A nanobody against a RelE/StbE family toxin

The target is a type II toxin-antitoxin mRNA interferase toxin of the RelE/StbE family, from Desulfuromonadia.

Target sequence: MAWKVEISNIAERQIRKLDRPIQKRILDWLDDRIDGCKDPRHFGEPLKGDRAGLWRYRIGPYRILCELQDGRLVVLALNVGHRREIYSRKIKK

Starting nanobody: QVQLQESGGGLVMTGGSLRLSCAVSGRTSLLKIVAWFRQAPGKEREFVSGMDWNGGTTYSADSVKDRFTISRDKTKNTVYLQMNSLKPEDTAVYYCAADRILDLALIYLPSGYEYWGQGTQVTVSS

Predicted complex (target, then binder):
Amino acid sequence: MAWKVEISNIAERQIRKLDRPIQKRILDWLDDRIDGCKDPRHFGEPLKGDRAGLWRYRIGPYRILCELQDGRLVVLALNVGHRREIYSRKIKK
Amino acid sequence: QVQLQESGGGLVMTGGSLRLSCAVSGRTSLLKIVAWFRQAPGKEREFVSGMDWNGGTTYSADSVKDRFTISRDKTKNTVYLQMNSLKPEDTAVYYCAADRILDLALIYLPSGYEYWGQGTQVTVSS
């Protein structure tokens, strides 16, 4: 059974703000490593603390925070950003 | 990673119809938009019609919105451009294009699209 990648509206907006080469780098990584994979946990690490239950992927200086939905076999990207910024964002709309 | 192959072009009389096809293959899970562009000799590539890959919302240039319809067959990963009431000014090479980012500011611009097909010639004669 193969997993699929989905990108949330928030993550999509975050990717859209990045320079085009960085967008390509991140999207290529997701297509190449996660989409179609048998075990998405192999490529990432579980988060702890206030983000417990989520998973993280590292792509150079960038991070992707994800929810792994076992019932749908979907990796849902929730947030994308530079490592220094993605963990410091306050909760707001 | 995404390959686009157009087909269905040809010679047609003014007032006639053609249906163009774009076969989409490769890693399509992250695609967000597919569009048709066209380029007449000596002119720049221009937007014709596009659609959200997943949502079904469509976009069309004013010059074709009443005559051309974009659609998708999800079972075959094929995007169509139905062209009706063709005019000599529709003569061009038609390109299928796709991107993994849906940015409303860039939908109408060739620079907004990462993947391109090789094109199919449409010639509308008087």

The starting design lies across a helical face of the target and an adjacent strand. Residues are numbered sequentially along each chain, without an antibody scheme. In CDR1, Arg27 and Ser29 hydrogen-bond to target Asp35, while Leu30 rests on target Val5, Ile7, Leu27 and Asp31. In CDR3, Asp99 pairs with target Arg20, Arg100 with target Asp28 and Asp31, and Glu114 with target Lys24. Binder residues 101 to 103 gather around target Arg16.

All structures and effects on binding are computational predictions, and none is measured. Each variant is compared with the parent sequence, the best design so far.

1. S29F replaces the CDR1 serine that hydrogen-bonds to target Asp35. The variant is inferior by the score. The ring lies against target Val5 and Asp35, which apparently does not repay the lost hydrogen bond.

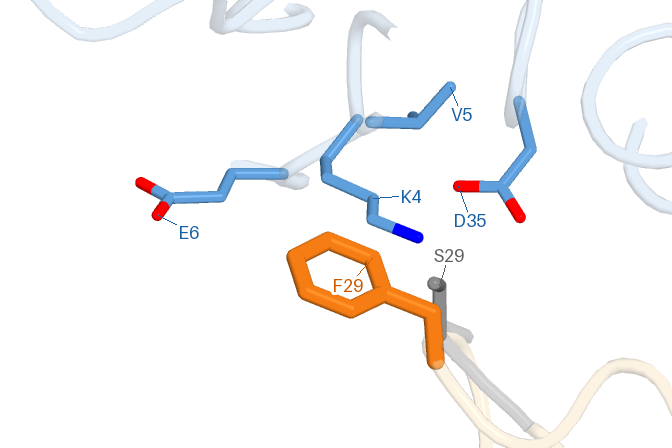
S29F near target Val5 and Asp35, with the old side chain gray, the new one orange and target residues blue. Dashes in these pictures mark polar contacts in a single prediction; the text follows the consensus of the predictions, so the two can differ.

2. L30Y changes the CDR1 leucine that rests on target Val5, Ile7, Leu27 and Asp31. By the score it is far inferior, and no reliable pose emerges. A bulky ring bearing a hydroxyl may suit this largely nonpolar patch poorly.

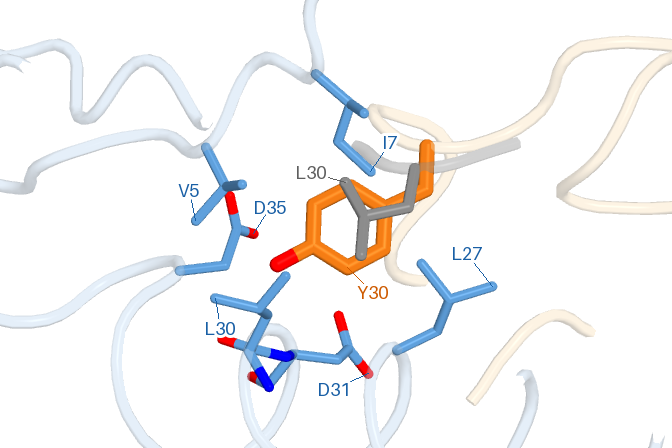
L30Y with target Val5, Ile7, Leu27 and Asp31.

3. D103L removes a CDR3 aspartate lying against target Arg16. The score rates it inferior. Leucine still touches Arg16, but binder Leu30 leaves target Leu27. A negative charge probably complements the arginine better, even without a salt bridge.

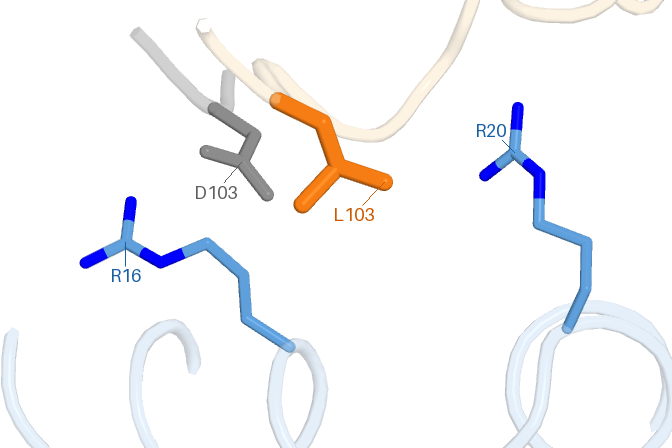
D103L with target Arg16 and Arg20.

4. S29Q lengthens the serine bonded to target Asp35. It is superior by the score and becomes the parent sequence. Glutamine contacts target Lys4, Val5 and Asp35 and hydrogen-bonds to the Val5 backbone. Its longer reach likely brings the amide to the strand's edge.

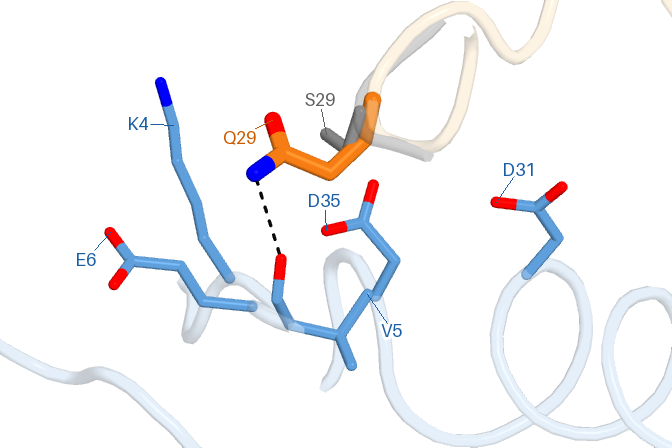
S29Q with target Lys4, Val5 and Asp35.

5. G112R adds a side chain to a CDR3 glycine that only grazes target Arg20. This variant scores as superior, so the parent sequence now carries S29Q/G112R. A backbone hydrogen bond forms with Arg20 and may outweigh the closeness of two positive charges. Binder Arg27 no longer lies against target Asp31, nor binder Leu30 against target Leu27.

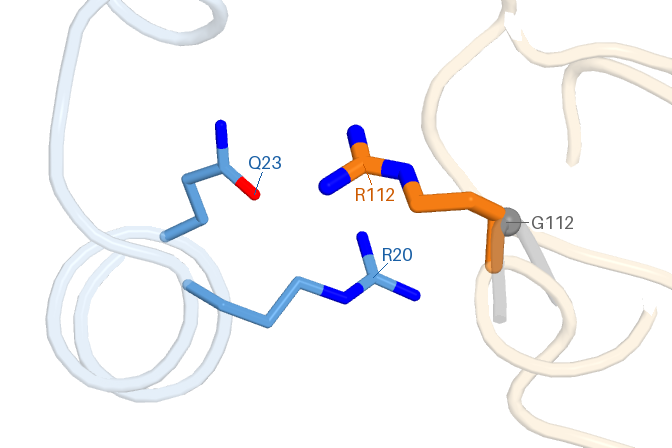
G112R with target Arg20 and Gln23.

6. E114M replaces the CDR3 glutamate that forms a salt bridge with target Lys24 while sitting near target Asp28. The result is far inferior by the score, with no dependable placement. The salt bridge seems to matter more than any repulsion from Asp28.

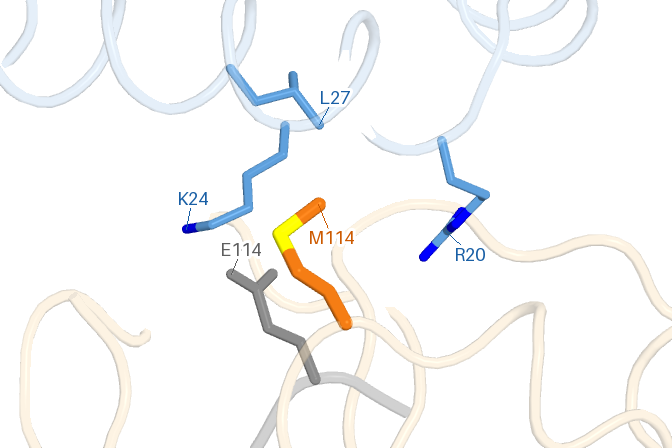
E114M with target Arg20, Lys24 and Leu27.

7. L30R puts a charge in place of the leucine now touching target Val5, Ile7 and Asp31. It scores as far inferior. Arginine pairs with Asp31 and bonds to the Val5 backbone but leaves Ile7. Binder Gln29 loses its own Val5 bond, and binder Arg27 its salt bridge to target Asp32. The new polar contacts appear to displace more useful ones.

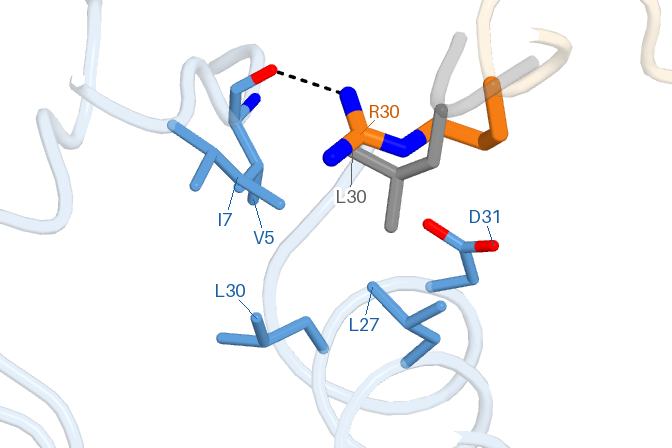
L30R with target Val5, Ile7 and Asp31.

8. D99Y removes the CDR3 salt bridge to target Arg20. By the score, the variant is inferior. Tyrosine finds no stable partner, and both the Arg112 bond to target Arg20 and the Glu114 bridge to target Lys24 disappear. Asp99 may help position the whole loop.

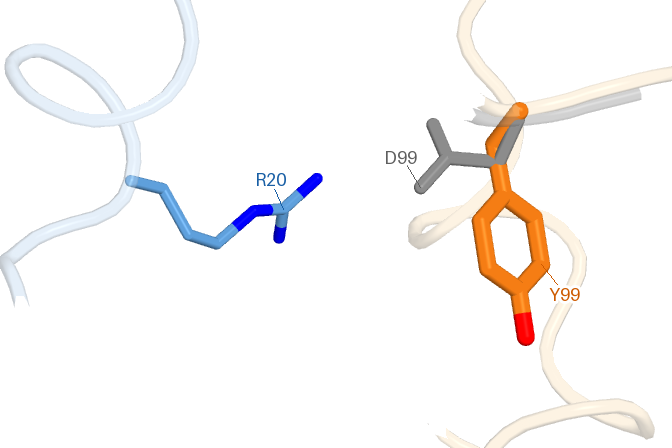
D99Y with target Arg20.

9. Y113I changes a CDR3 tyrosine that only brushes target Arg20. The score finds it far inferior. Isoleucine makes equally little contact, so direct interactions do not explain this. Binder Ile101 shifts from target Gln23 and Leu27 toward Glu12 and Ile15, and Glu114 releases target Lys24, suggesting that the tyrosine supports the loop's shape.

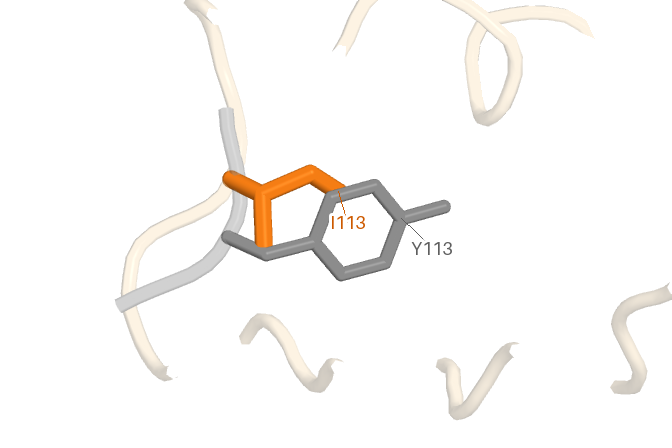
Y113I, with no target residue close enough to be drawn.

10. Q29K replaces the glutamine that touches target Lys4 and Asp35 and bonds to the Val5 backbone. It is far inferior by the score. Lysine keeps only the Asp35 contact. It lacks the amide, and its charge may be unwelcome near Lys4.

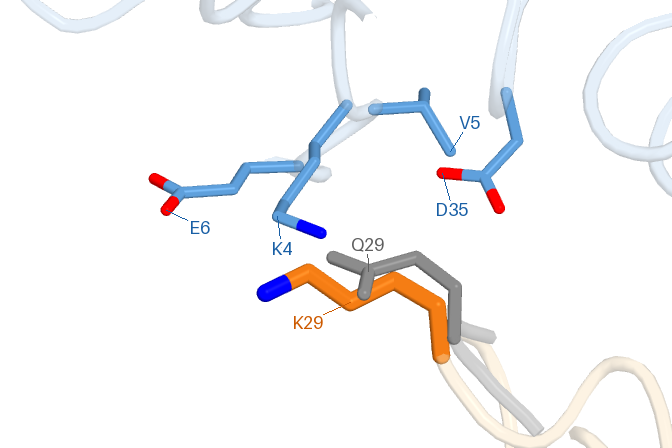
Q29K with target Lys4, Val5 and Asp35.

11. L30F enlarges the leucine on target Val5, Ile7 and Asp31. This variant comes out inferior by the score. The ring keeps those contacts and reaches the target's own Leu30, but binder Arg100 loses its bridge to Asp31, and binder Arg27 trades target Asp32 for Asp31. The patch seems to admit phenylalanine at the cost of disturbing its neighbors.

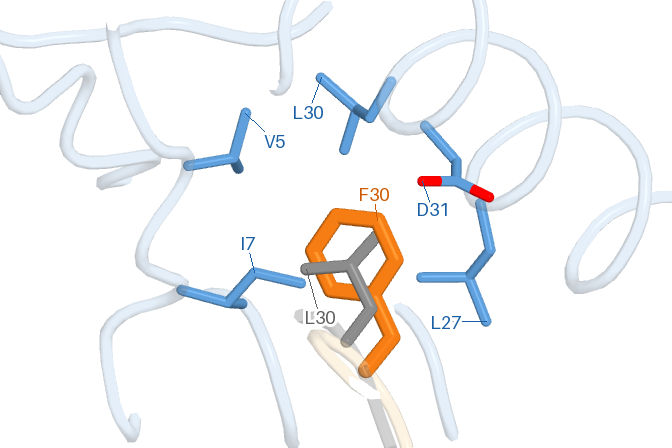
L30F with target Val5, Ile7, Leu30 and Asp31.

12. R27L removes the CDR1 arginine that bonds to the backbone of target Asp31 and pairs with target Asp32. The score ranks it inferior. Leucine makes no lasting contact, and binder Gln29 loses its bond to target Val5, although binder Thr28 gains one to Asp31. This acidic stretch likely prefers a positive partner.

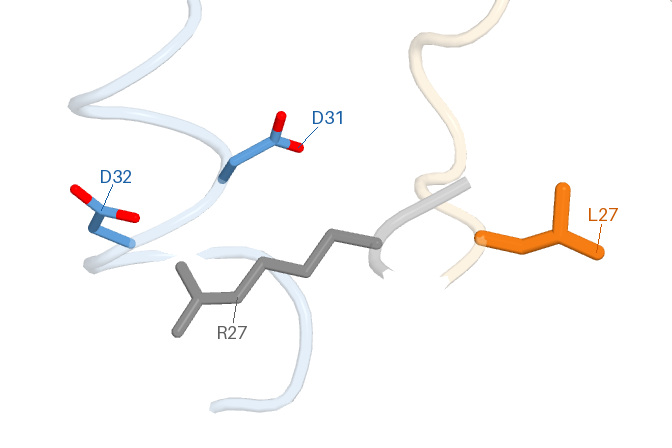
R27L with target Asp31 and Asp32.

13. Q29F exchanges the glutamine spanning target Lys4, Val5 and Asp35 for a ring. By the score it is far inferior. Only the Asp35 contact remains. As with lysine, the lost backbone hydrogen bond is a plausible cause.

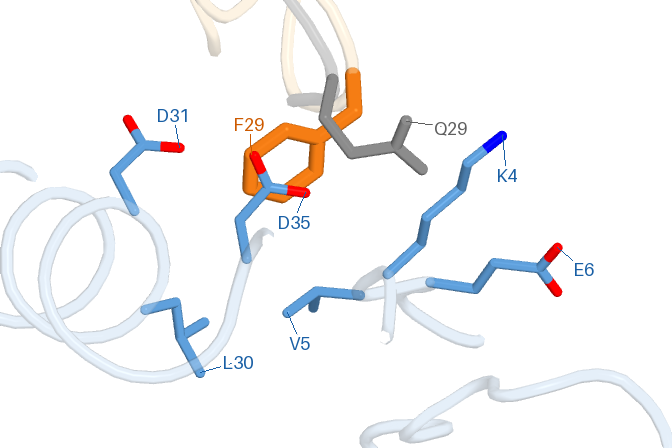
Q29F with target Lys4, Val5 and Asp35.

14. L30N substitutes a similarly sized polar residue for the leucine on target Val5, Ile7 and Asp31. It proves far inferior by the score. Asparagine bonds to Asp31 but abandons Val5 and Ile7, and binder Gln29 loses its hold on the strand. Size alone appears insufficient.

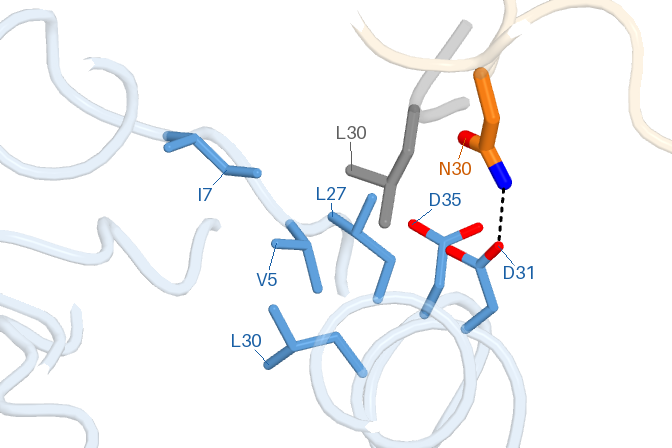
L30N with target Val5, Ile7 and Asp31.

15. L30P places proline where leucine meets target Val5, Ile7 and Asp31. The variant scores as far inferior, and its pose is uncertain. Proline has less reach and restricts the backbone, either of which could unsettle CDR1.

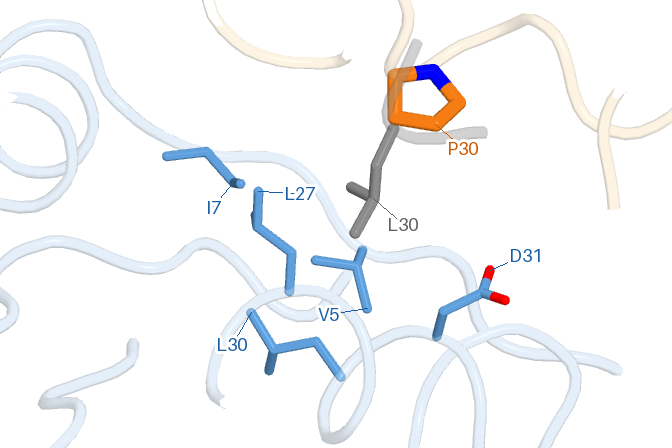
L30P with target Val5, Ile7 and Asp31.

16. L30S shortens the same leucine, which covers target Val5 and Ile7 and touches Asp31. The score is far inferior to that of the parent sequence. Serine bonds only to Asp31, and binder Gln29 again lets go of the strand. A hydrogen bond seems a poor substitute for nonpolar packing here.

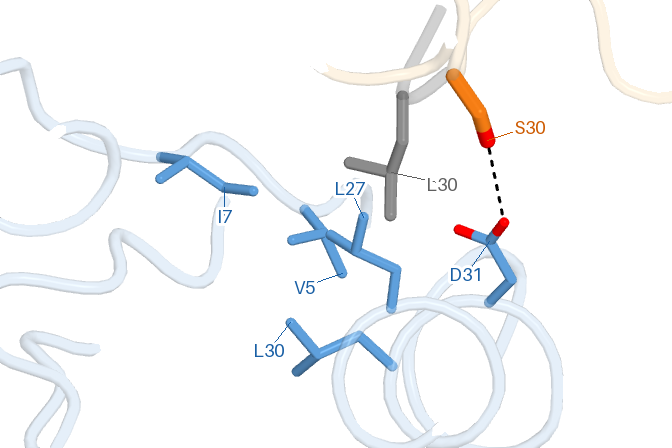
L30S with target Val5, Ile7 and Asp31.

17. E114L swaps the glutamate paired with target Lys24 for a branched nonpolar residue. It is far inferior by the score and yields no trustworthy pose. Like methionine, leucine cannot pair with the lysine, the likely reason.

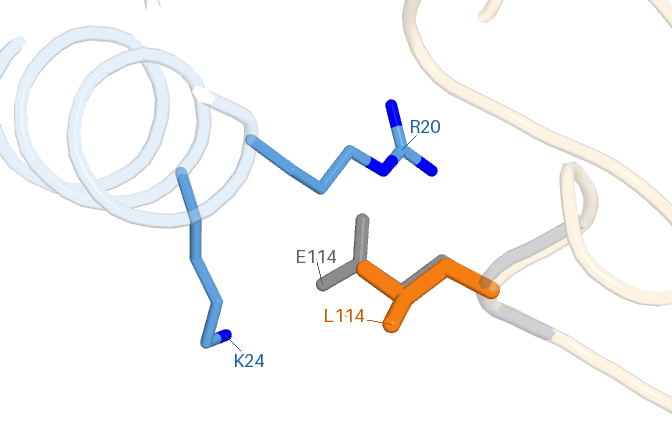
E114L laid onto the earlier design's pose, with target Arg20 and Lys24.

18. I101V trims the CDR3 isoleucine touching target Arg16, Gln23 and Leu27. Superior by the score, it joins S29Q/G112R in the parent sequence. Valine keeps Arg16 and Gln23 but gives up Leu27. Binder Leu102 regains a backbone hydrogen bond to Arg16, and binder Arg112 settles against target Arg20. The smaller side chain may let the loop sit closer.

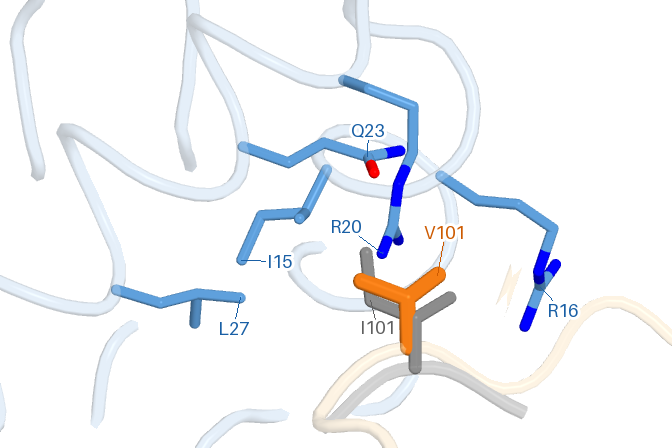
I101V with target Arg16, Arg20, Gln23 and Leu27.

19. E114R reverses the charge of the glutamate that pairs with target Lys24 and lies near target Asp28. The score places it far inferior, with no reliable pose. Any attraction to Asp28 presumably fails to offset losing the bridge and facing Lys24 with a like charge.

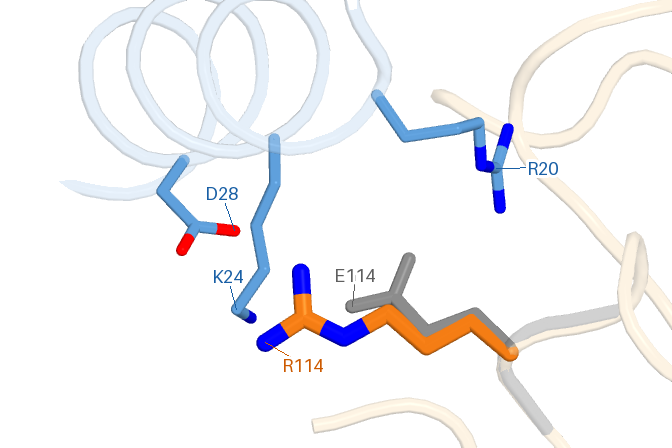
E114R laid onto the earlier design's pose, with target Arg20, Lys24 and Asp28.

The best design carries S29Q/I101V/G112R. It is far superior to the start by the score, and its interface is predicted with confidence.

Final nanobody: QVQLQESGGGLVMTGGSLRLSCAVSGRTQLLKIVAWFRQAPGKEREFVSGMDWNGGTTYSADSVKDRFTISRDKTKNTVYLQMNSLKPEDTAVYYCAADRVLDLALIYLPSRYEYWGQGTQVTVSS

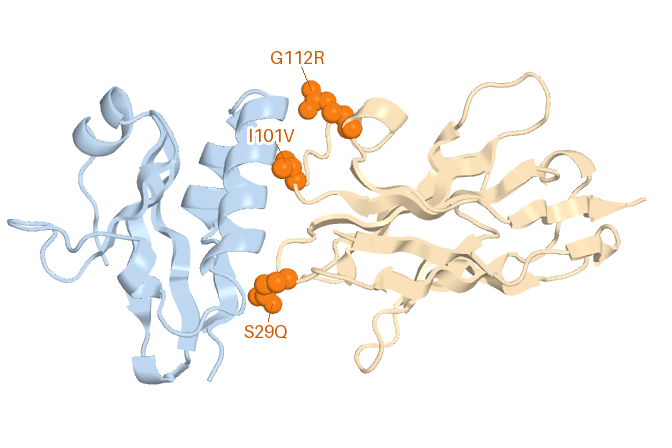
The final complex, with the target pale blue, the binder pale orange and side chains that differ from the start as orange spheres.

Against this target, the predictions favor a CDR1 that grips the strand and nearby acids: leucine at 30 on target Val5 and Ile7, glutamine at 29 bonding to the Val5 backbone, and arginine at 27 by target Asp31. In CDR3 they favor acids facing the basic helical surface, with Asp103 at target Arg16, Asp99 at target Arg20 and especially Glu114 at target Lys24. They also favor a compact valine at 101, arginine over glycine at 112, and tyrosine kept at 113. Binder Arg100 bridges target Asp28 and Asp31 in the final model, though it is never varied.

The changes to avoid, by these predictions, are polar residues, proline or aromatic rings at binder position 30, lysine or phenylalanine at 29, and removal of the charges at 27, 99, 103 or 114.